An arginine projects from one helix of the target, a CubicO group peptidase (beta-lactamase class C family) from Hyphomicrobiales, beside a hydrophobic patch and a proline-containing loop. An 85-residue minibinder faces this site with its beta strands. All structures and effects below are predictions from a structural model, plausible but untested by experiment.

Target: MTDLLDGQVSLSLGGDAFTLAPTLGAAMALCRAHQSFGALIDKLEAYDLPAAIDVTRAGIGLPAPGDLDARVYAAGVMNIAPDLIRFVILLANGGRSPKAEAEDKPGSRPFDA

Starting binder: GERYRIWVYPDGGNLDIFIRRLSDGSIQSFAVPAPDVKDTPPQVRDMSDEVPAVVFPFPTLDDRSLARVAVYLDDNGNFRVRRLN

In silico complex, binder last:
């Protein structure tokens, strides 16, 4: 079992594991091709196959499998879209995961009223 | 009012939470320690500032309960994340 670096996402395509790395190059390429991270997230939520392929390729970087397009199609966009969406969100957050620092402030709670 | 989309991802002892404001696409992020939560698919919910709280249930590793995590806006309009149990 291999630990991921901060901001990396593991993606399984047909039983083979790939690491998506949140590089600046990936962020720039995806924003150029898809206008914004928000527009890209919308496409992934709509199961847009070309967008799913673009995100996977950008995250894997070079070298990538020569049959990557076919692998993404066979894995099923509906199955892998959540991992791809997470990856794009991490890119939009500067390539980093949130830290474990969330806490309530004293005062109001959702169910006190 | 404002509308938000919230994704919550279980991730190796944490819940990673992303909140997207739909009007401009900006994203806030939070993490909540949850070492007892199963590694399940992420949950996604929409929220508005008119109903300013959403609760996400996650099964625990021992299958005895649900971890209930609230995402809400406080009195100052700031997002807070709190495990209820």
């Amino acid at each position: 079992m291999t630990d991921l670096l901060d901001g990396q996402v593991s993606l399984s395509l047909g039983g083979d594991a790939f690491t998506l790395a949140p590089t600046l190059g990936a962020a720039m390429a995806l924003c150029r091709a898809h206008q914004s991270f928000g527009a890209l997230i919308d496409k992934l939520e709509a199961y847009d196959l070309p967008a799913a392929i673009d995100v996977t390729r950008a995250g894997i970087g070079l070298p990538a499998p020569g049959d990557l397009d076919a692998r993404v199609y066979a894995a099923g966009v509906m199955n892998i879209a959540p991992d791809l969406i997470r990856f794009v969100i991490l890119l939009a957050n500067g390539g980093r995961s949130p830290k474990a620092e969330a806490e309530d402030k004293p005062g109001s709670r959702p169910f006190d009223a | 009012g404002e509308r938000y989309r919230i994704w919550v991802y279980p991730d190796g002892g944490n819940l990673d939470i992303f909140i997207r404001r739909l009007s401009d696409g900006s994203i806030q992020s939070f993490a909540v320690p949850a070492p007892d939560v199963k590694d399940t698919p992420p949950q996604v919910r929409d929220m508005s500032d008119e109903v300013p709280a959403v609760v996400f249930p996650f099964p625990t590793l021992d299958d005895r309960s649900l971890a209930r995590v609230a995402v809400y806006l406080d009195d100052n309009g700031n997002f807070r994340v709190r495990r209820l149990n």

Each mutant carries replacements in the binder and is compared with the working design, the best so far.

## Mutant 1

With D16F, D74E and R82Y in place, the binder is predicted to fall far below the working design. No reliable pose emerges. Phenylalanine cannot keep binder Asp16's salt bridge to target Arg86, a plausible cause. Binder Asp74 had no stable contact, and binder Arg82 lay near the like-charged target Arg109.

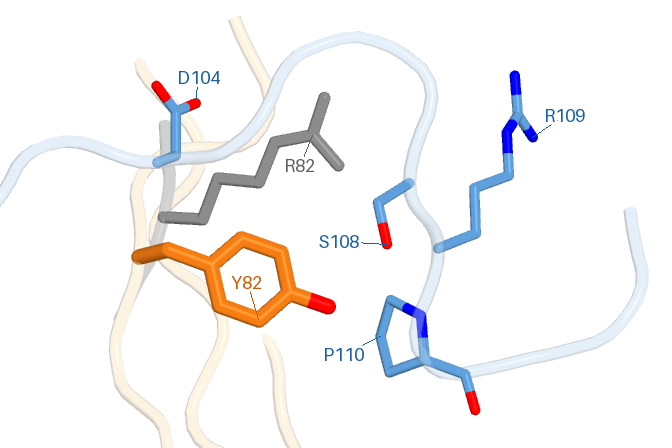
R82Y near target Asp104, Arg109 and Pro110, with the old side chain gray, the new one orange and target residues blue. Throughout, dashed lines are the polar contacts of just the one model drawn; some don't hold up in repeat predictions, and the text doesn't count them.

## Mutant 2

The R20N, A31F variant is predicted to bind far worse. Its placement is uncertain. Asparagine lacks the reach and charge with which binder Arg20 engaged target Gly38 and Asp42. Phenylalanine may also crowd the target loop at Pro98 to Ala100, where binder Ala31 nestled.

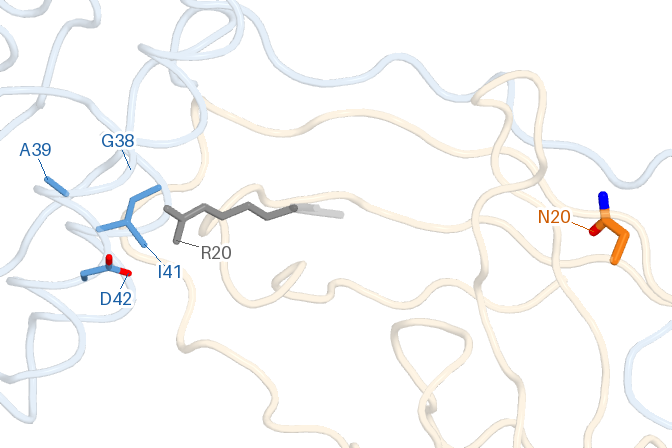
R20N, overlaid on the earlier pose, near target Gly38, Ile41 and Asp42.

## Mutant 3

If Y9F, F30I and V55I go ahead, the working design is expected to remain much the better binder. The mutant docks unreliably. Binder Tyr9 hydrogen-bonded to the target backbone at Pro82 and Arg86, probably through the hydroxyl that phenylalanine lacks. The other replacements alter side chains touching target Ala102 and Phe111.

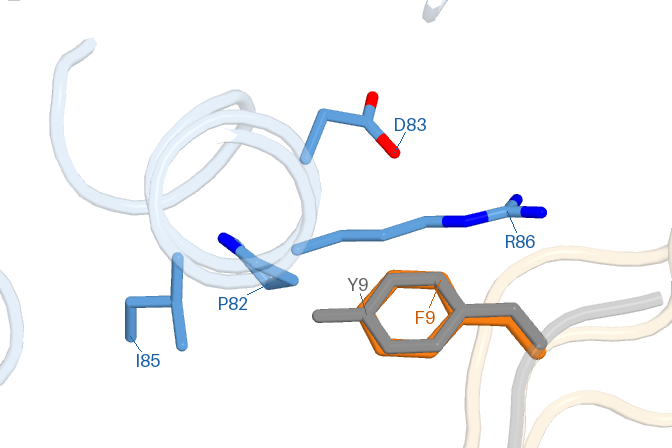
Y9F near target Pro82, Asp83, Ile85 and Arg86.

## Mutant 4

With Y9F and L84I, the binder is predicted to underperform by a wide margin. The pose is unresolved. Binder Leu84 rested against target Phe111, and isoleucine keeps its hydrophobic character, so the missing tyrosine hydroxyl is the likelier cause.

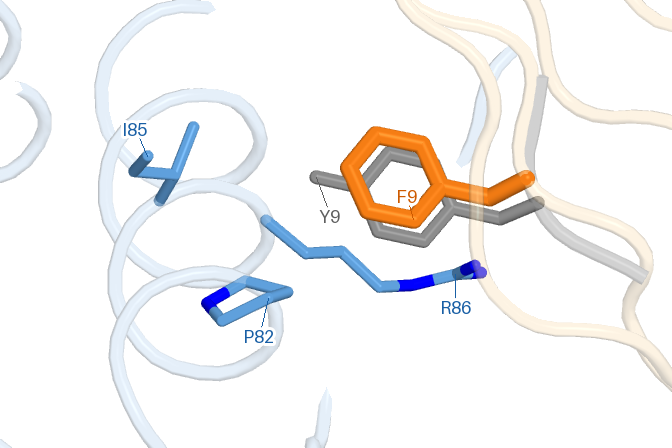
Y9F beside target Pro82, Ile85 and Arg86.

## Mutant 5

The Y9F, R82I variant is expected to bind much worse. Removing the binder's positive charge near target Arg109 does not yield a dependable pose. Y9F has now fared badly with different partners, which implicates the hydroxyl without isolating it.

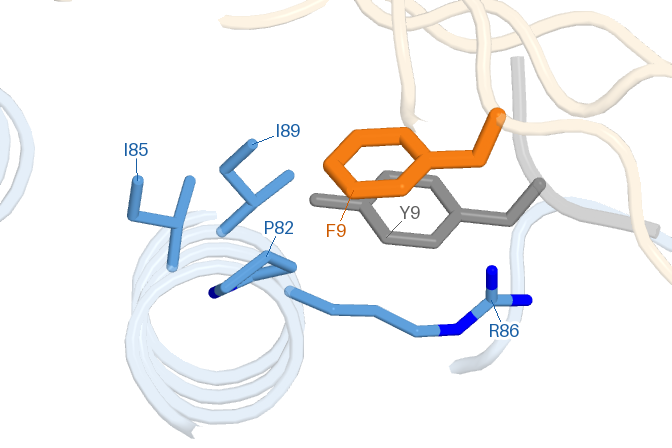
Y9F with target Pro82, Ile85, Arg86 and Ile89.

## Mutant 6

If F18T, P42G and D75L are adopted, predicted binding falls far short of the working design. No clear docking position remains. Threonine is probably too small to cover target Ile89, Leu90 and Pro98 as binder Phe18 did. Glycine removes the binder ring that met target Pro82, while binder Asp75 had no lasting contact.

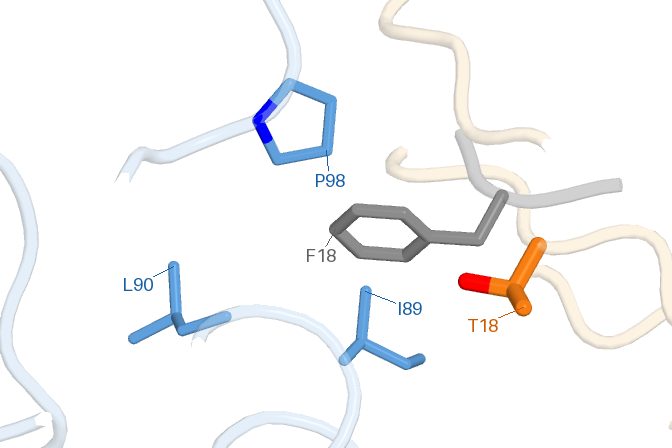
F18T near target Ile89, Leu90 and Pro98.

## Mutant 7

With V32I and P33R, the binder is predicted to outperform the working design. Neither original residue held a stable contact, and both new ones only graze target Ala100. However, binder Ala31 gains a backbone hydrogen bond to target Glu101. Removing proline frees a backbone amide and may help the strand pair with the target loop, though neither replacement is tested alone. Both carry forward.

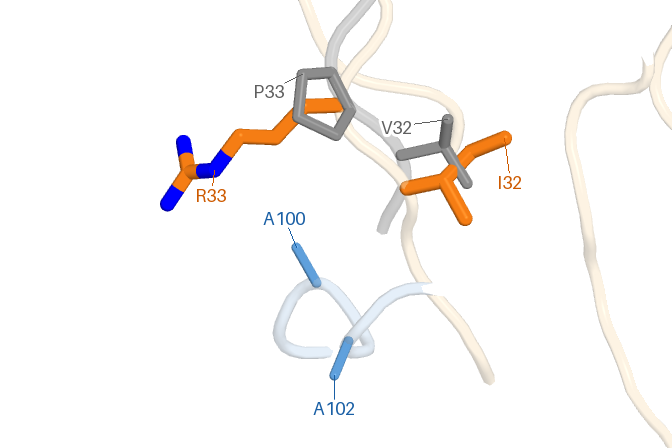
P33R and V32I near target Ala100 and Ala102.

## Mutant 8

The W7F, D11E variant is predicted to bind worse. The smaller ring at binder position 7 keeps target Ile85 but loses Glu45. Binder Glu11 retains the salt bridge to target Arg86 without the aspartate's close packing. Binder Ile32 gains target Glu103, but binder Asp16 and Ala31 lose target Pro98 and Lys99, respectively, suggesting a looser fit overall.

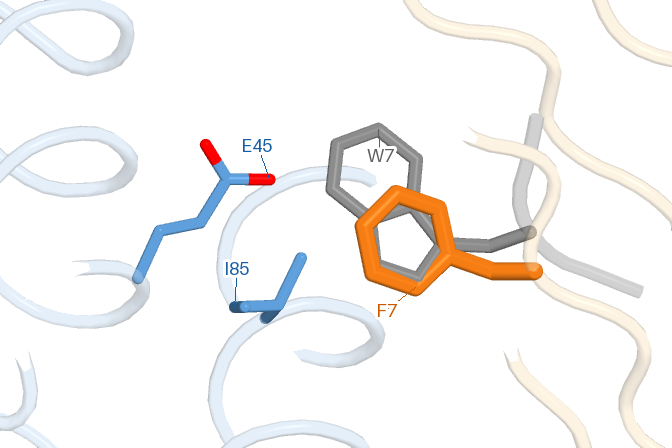
W7F near target Glu45 and Ile85.

## Mutant 9

If W7F, S29L and L66P go ahead, the working design is expected to stay far ahead. The complex is poorly defined. Binder Trp7 touched target Glu45 and Ile85, and binder Ser29 touched target Pro98. Binder Leu66 had no stable contact, but proline in its strand could disrupt the binder's sheet.

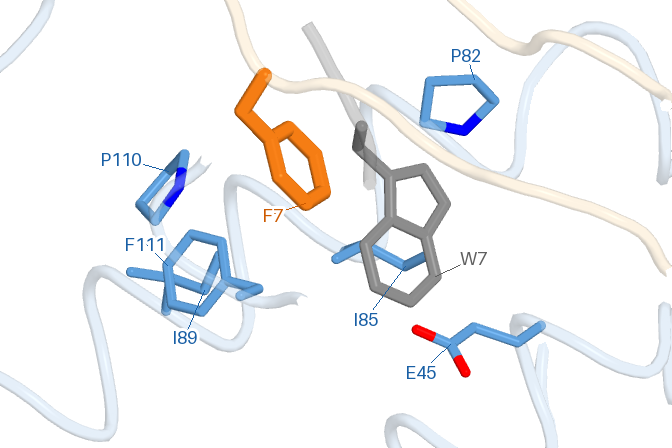
W7F amid target Glu45, Pro82, Ile85 and Ile89.

## Mutant 10

With R20V, V55D and R80N, the binder is predicted to underperform severely. It finds no convincing pose. The replacements remove binder Arg20's salt bridges to target Asp42 and Glu45, and binder Arg80's to target Asp104. They also put a charge where binder Val55 met target Phe111. Any of these could contribute.

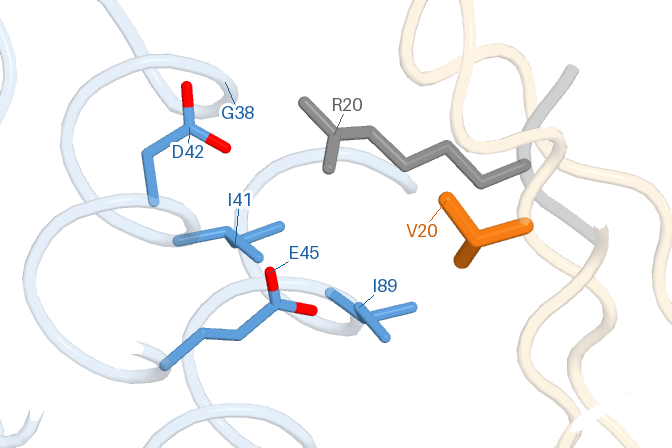
R20V near target Gly38, Ile41, Asp42 and Glu45.

## Mutant 11

The V55W, R82K, L84F variant is predicted to bind about as well as the working design. Binder Trp55 loses target Phe111, which binder Pro52 picks up. Binder Lys82 gives up the arginine's salt bridge to target Glu103 and its proximity to the like-charged Arg109. Binder Phe84 trades target Phe111 for Gly107 while keeping Pro110. These peripheral changes may offset one another, and none is retained.

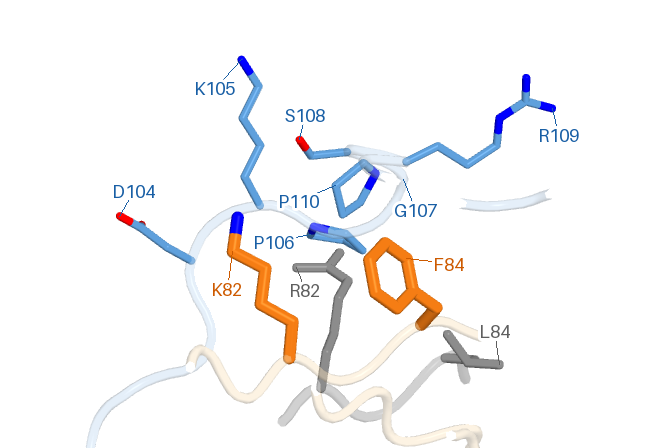
R82K and L84F beside the target segment from Asp104 to Pro110.

## Mutant 12

If W7F, S29L and V44I go ahead, the working design is expected to be far outperformed. Binder Leu29 reaches target Ile89 and Asn93 as well as Pro98, the serine's only partner. Binder Ile44 meets target Pro82, which valine did not steadily reach, and binder Phe7 keeps target Ile85. The pose shifts, and binder Arg33 gains a backbone hydrogen bond to target Glu101.

Fuller hydrophobic coverage plausibly explains the gain. Mutant 9 shares W7F and S29L, so the contrast points to harm from L66P, help from V44I, or both. This mutant becomes the working design.

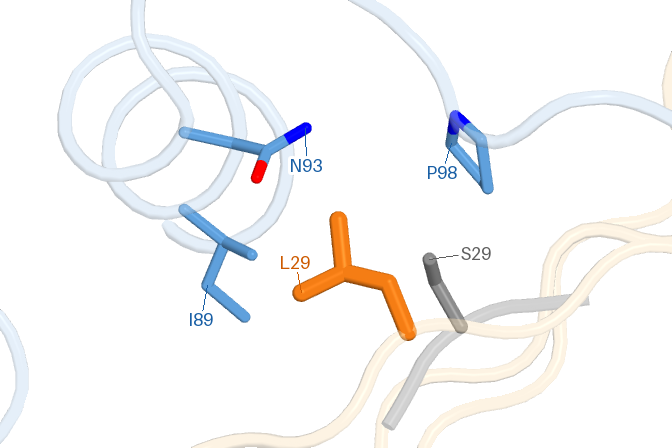
S29L near target Ile89, Asn93 and Pro98.

## Mutant 13

With R5E and R82N, the binder is predicted to trail the working design badly. Docking becomes uncertain. Binder Arg5 formed a salt bridge with target Glu45, which glutamate would instead repel. Asparagine also removes binder Arg82's bridge to target Asp104.

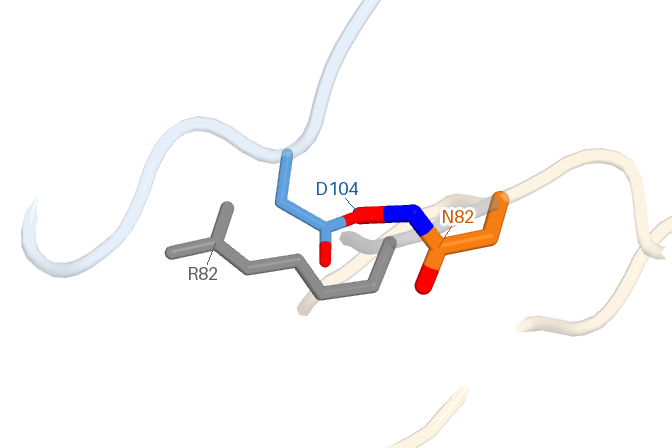
R82N near target Asp104.

## Mutant 14

The D16Q, F30L variant is expected to bind far worse. Its pose is unreliable. Binder Phe30 only brushed target Pro98, so suspicion falls on the neutral glutamine, which cannot reproduce binder Asp16's charge pairing with target Arg86.

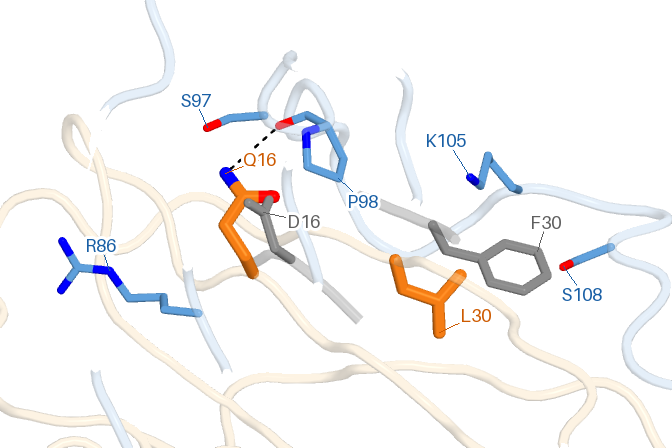
D16Q and F30L near target Arg86, Ser97 and Pro98.

## Mutant 15

If R5F, D16Q and I32R are adopted, the working design remains much the better predicted binder. No trustworthy complex forms. The binder loses the charges that paired with target Glu45 and Arg86, which probably matters more than Ile32's faint contact with target Ala100 and Glu101.

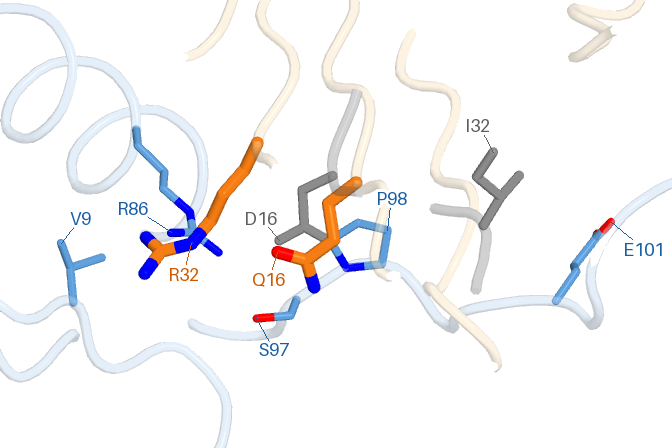
I32R and D16Q, overlaid on the earlier pose, near target Arg86, Pro98 and Glu101.

## Mutant 16

With Y9S and I44T, the binder is predicted to underperform greatly. Its position is undetermined. Serine has a hydroxyl but is probably too short to reach the target Pro82 backbone as binder Tyr9 did, and it has no ring to lay against target Arg86. Threonine also makes the contact between binder position 44 and target Pro82 more polar.

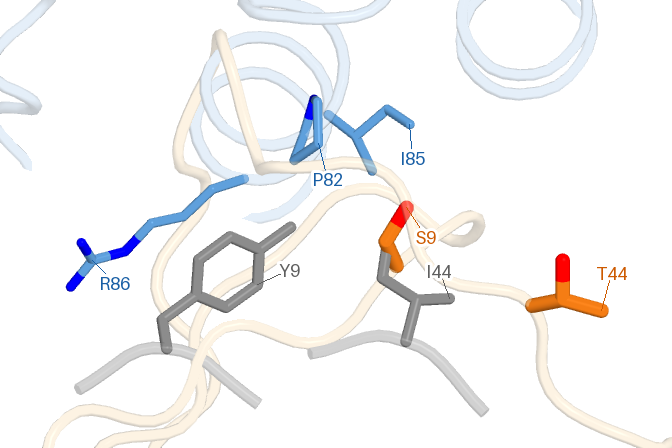
Y9S and I44T, overlaid on the earlier pose, near target Pro82, Ile85 and Arg86.

## Mutant 17

The R20I, F30L variant is predicted to bind much worse. It lacks a settled pose. Isoleucine might suit target Ile41 but cannot supply binder Arg20's polar bonds to target Gly38, Asp42 and Glu45. F30L alters only a marginal contact, although it also appears in mutant 14 and could contribute.

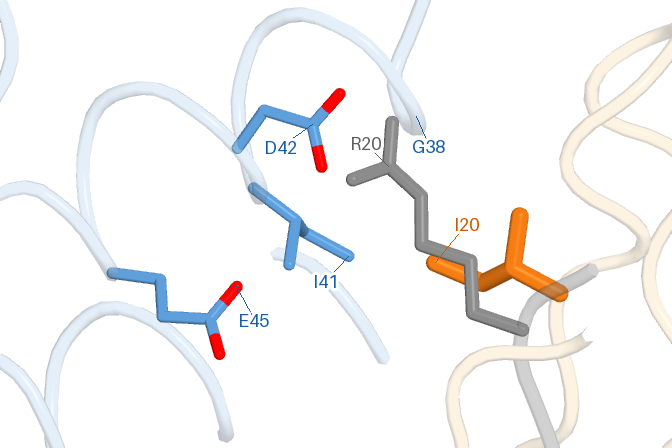
R20I near target Gly38, Ile41, Asp42 and Glu45.

## Mutant 18

If R20N and A31H go ahead, the working design is expected to remain far superior. The pose is doubtful. As in mutant 2, the binder loses Arg20's salt bridging and gains a ring in place of Ala31. That bulk may push the binder strand away from target Pro98 and Ala100, straining the backbone bond to Glu101.

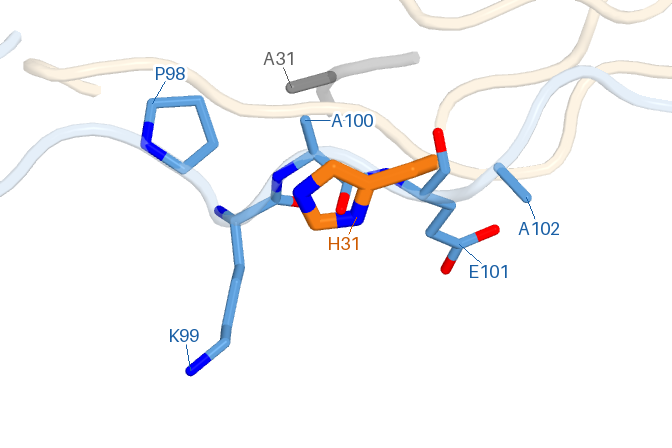
A31H, overlaid on the earlier pose, beside target Pro98 to Ala102.

## What the target favors

The best design is mutant 12, which carries W7F, S29L, V32I, P33R and V44I and is predicted to bind far better than the start.

Final binder: GERYRIFVYPDGGNLDIFIRRLSDGSIQLFAIRAPDVKDTPPQIRDMSDEVPAVVFPFPTLDDRSLARVAVYLDDNGNFRVRRLN

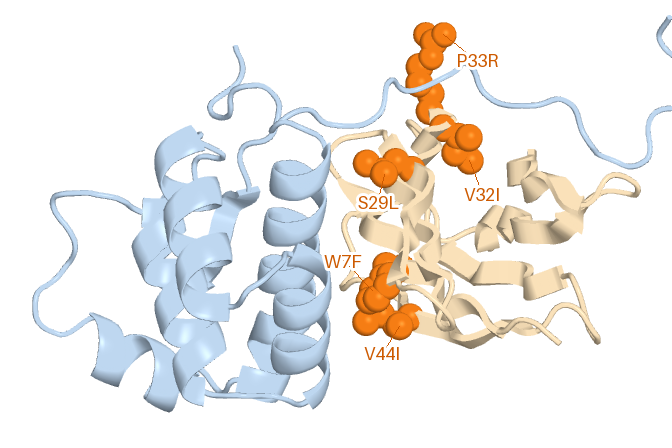
The final complex, with the target pale blue, the binder pale orange and side chains that differ from the start as orange spheres.

Because replacements came in groups, individual preferences are inferred. The predictions favor surrounding target Arg86 with aspartates at binder positions 11 and 16 and a tyrosine at 9, which also bonds to the target Pro82 backbone. Arginines at binder positions 5 and 20 complement target Asp42 and Glu45. Binder Phe7, Phe18, Ile27, Leu29, Pro42 and Ile44 supply hydrophobic cover for target Pro82, Ile85, Ile89 and Pro98.

Along the target loop, the predictions favor a small side chain at binder position 31 and a non-proline residue at 33, allowing backbone pairing with target Glu101. Binder positions 55, 82 and 84 appear more tolerant. The changes to avoid are neutralizing or reversing the central charges, removing Tyr9's hydroxyl or ring, shrinking Phe18, enlarging Ala31 and introducing proline into a strand.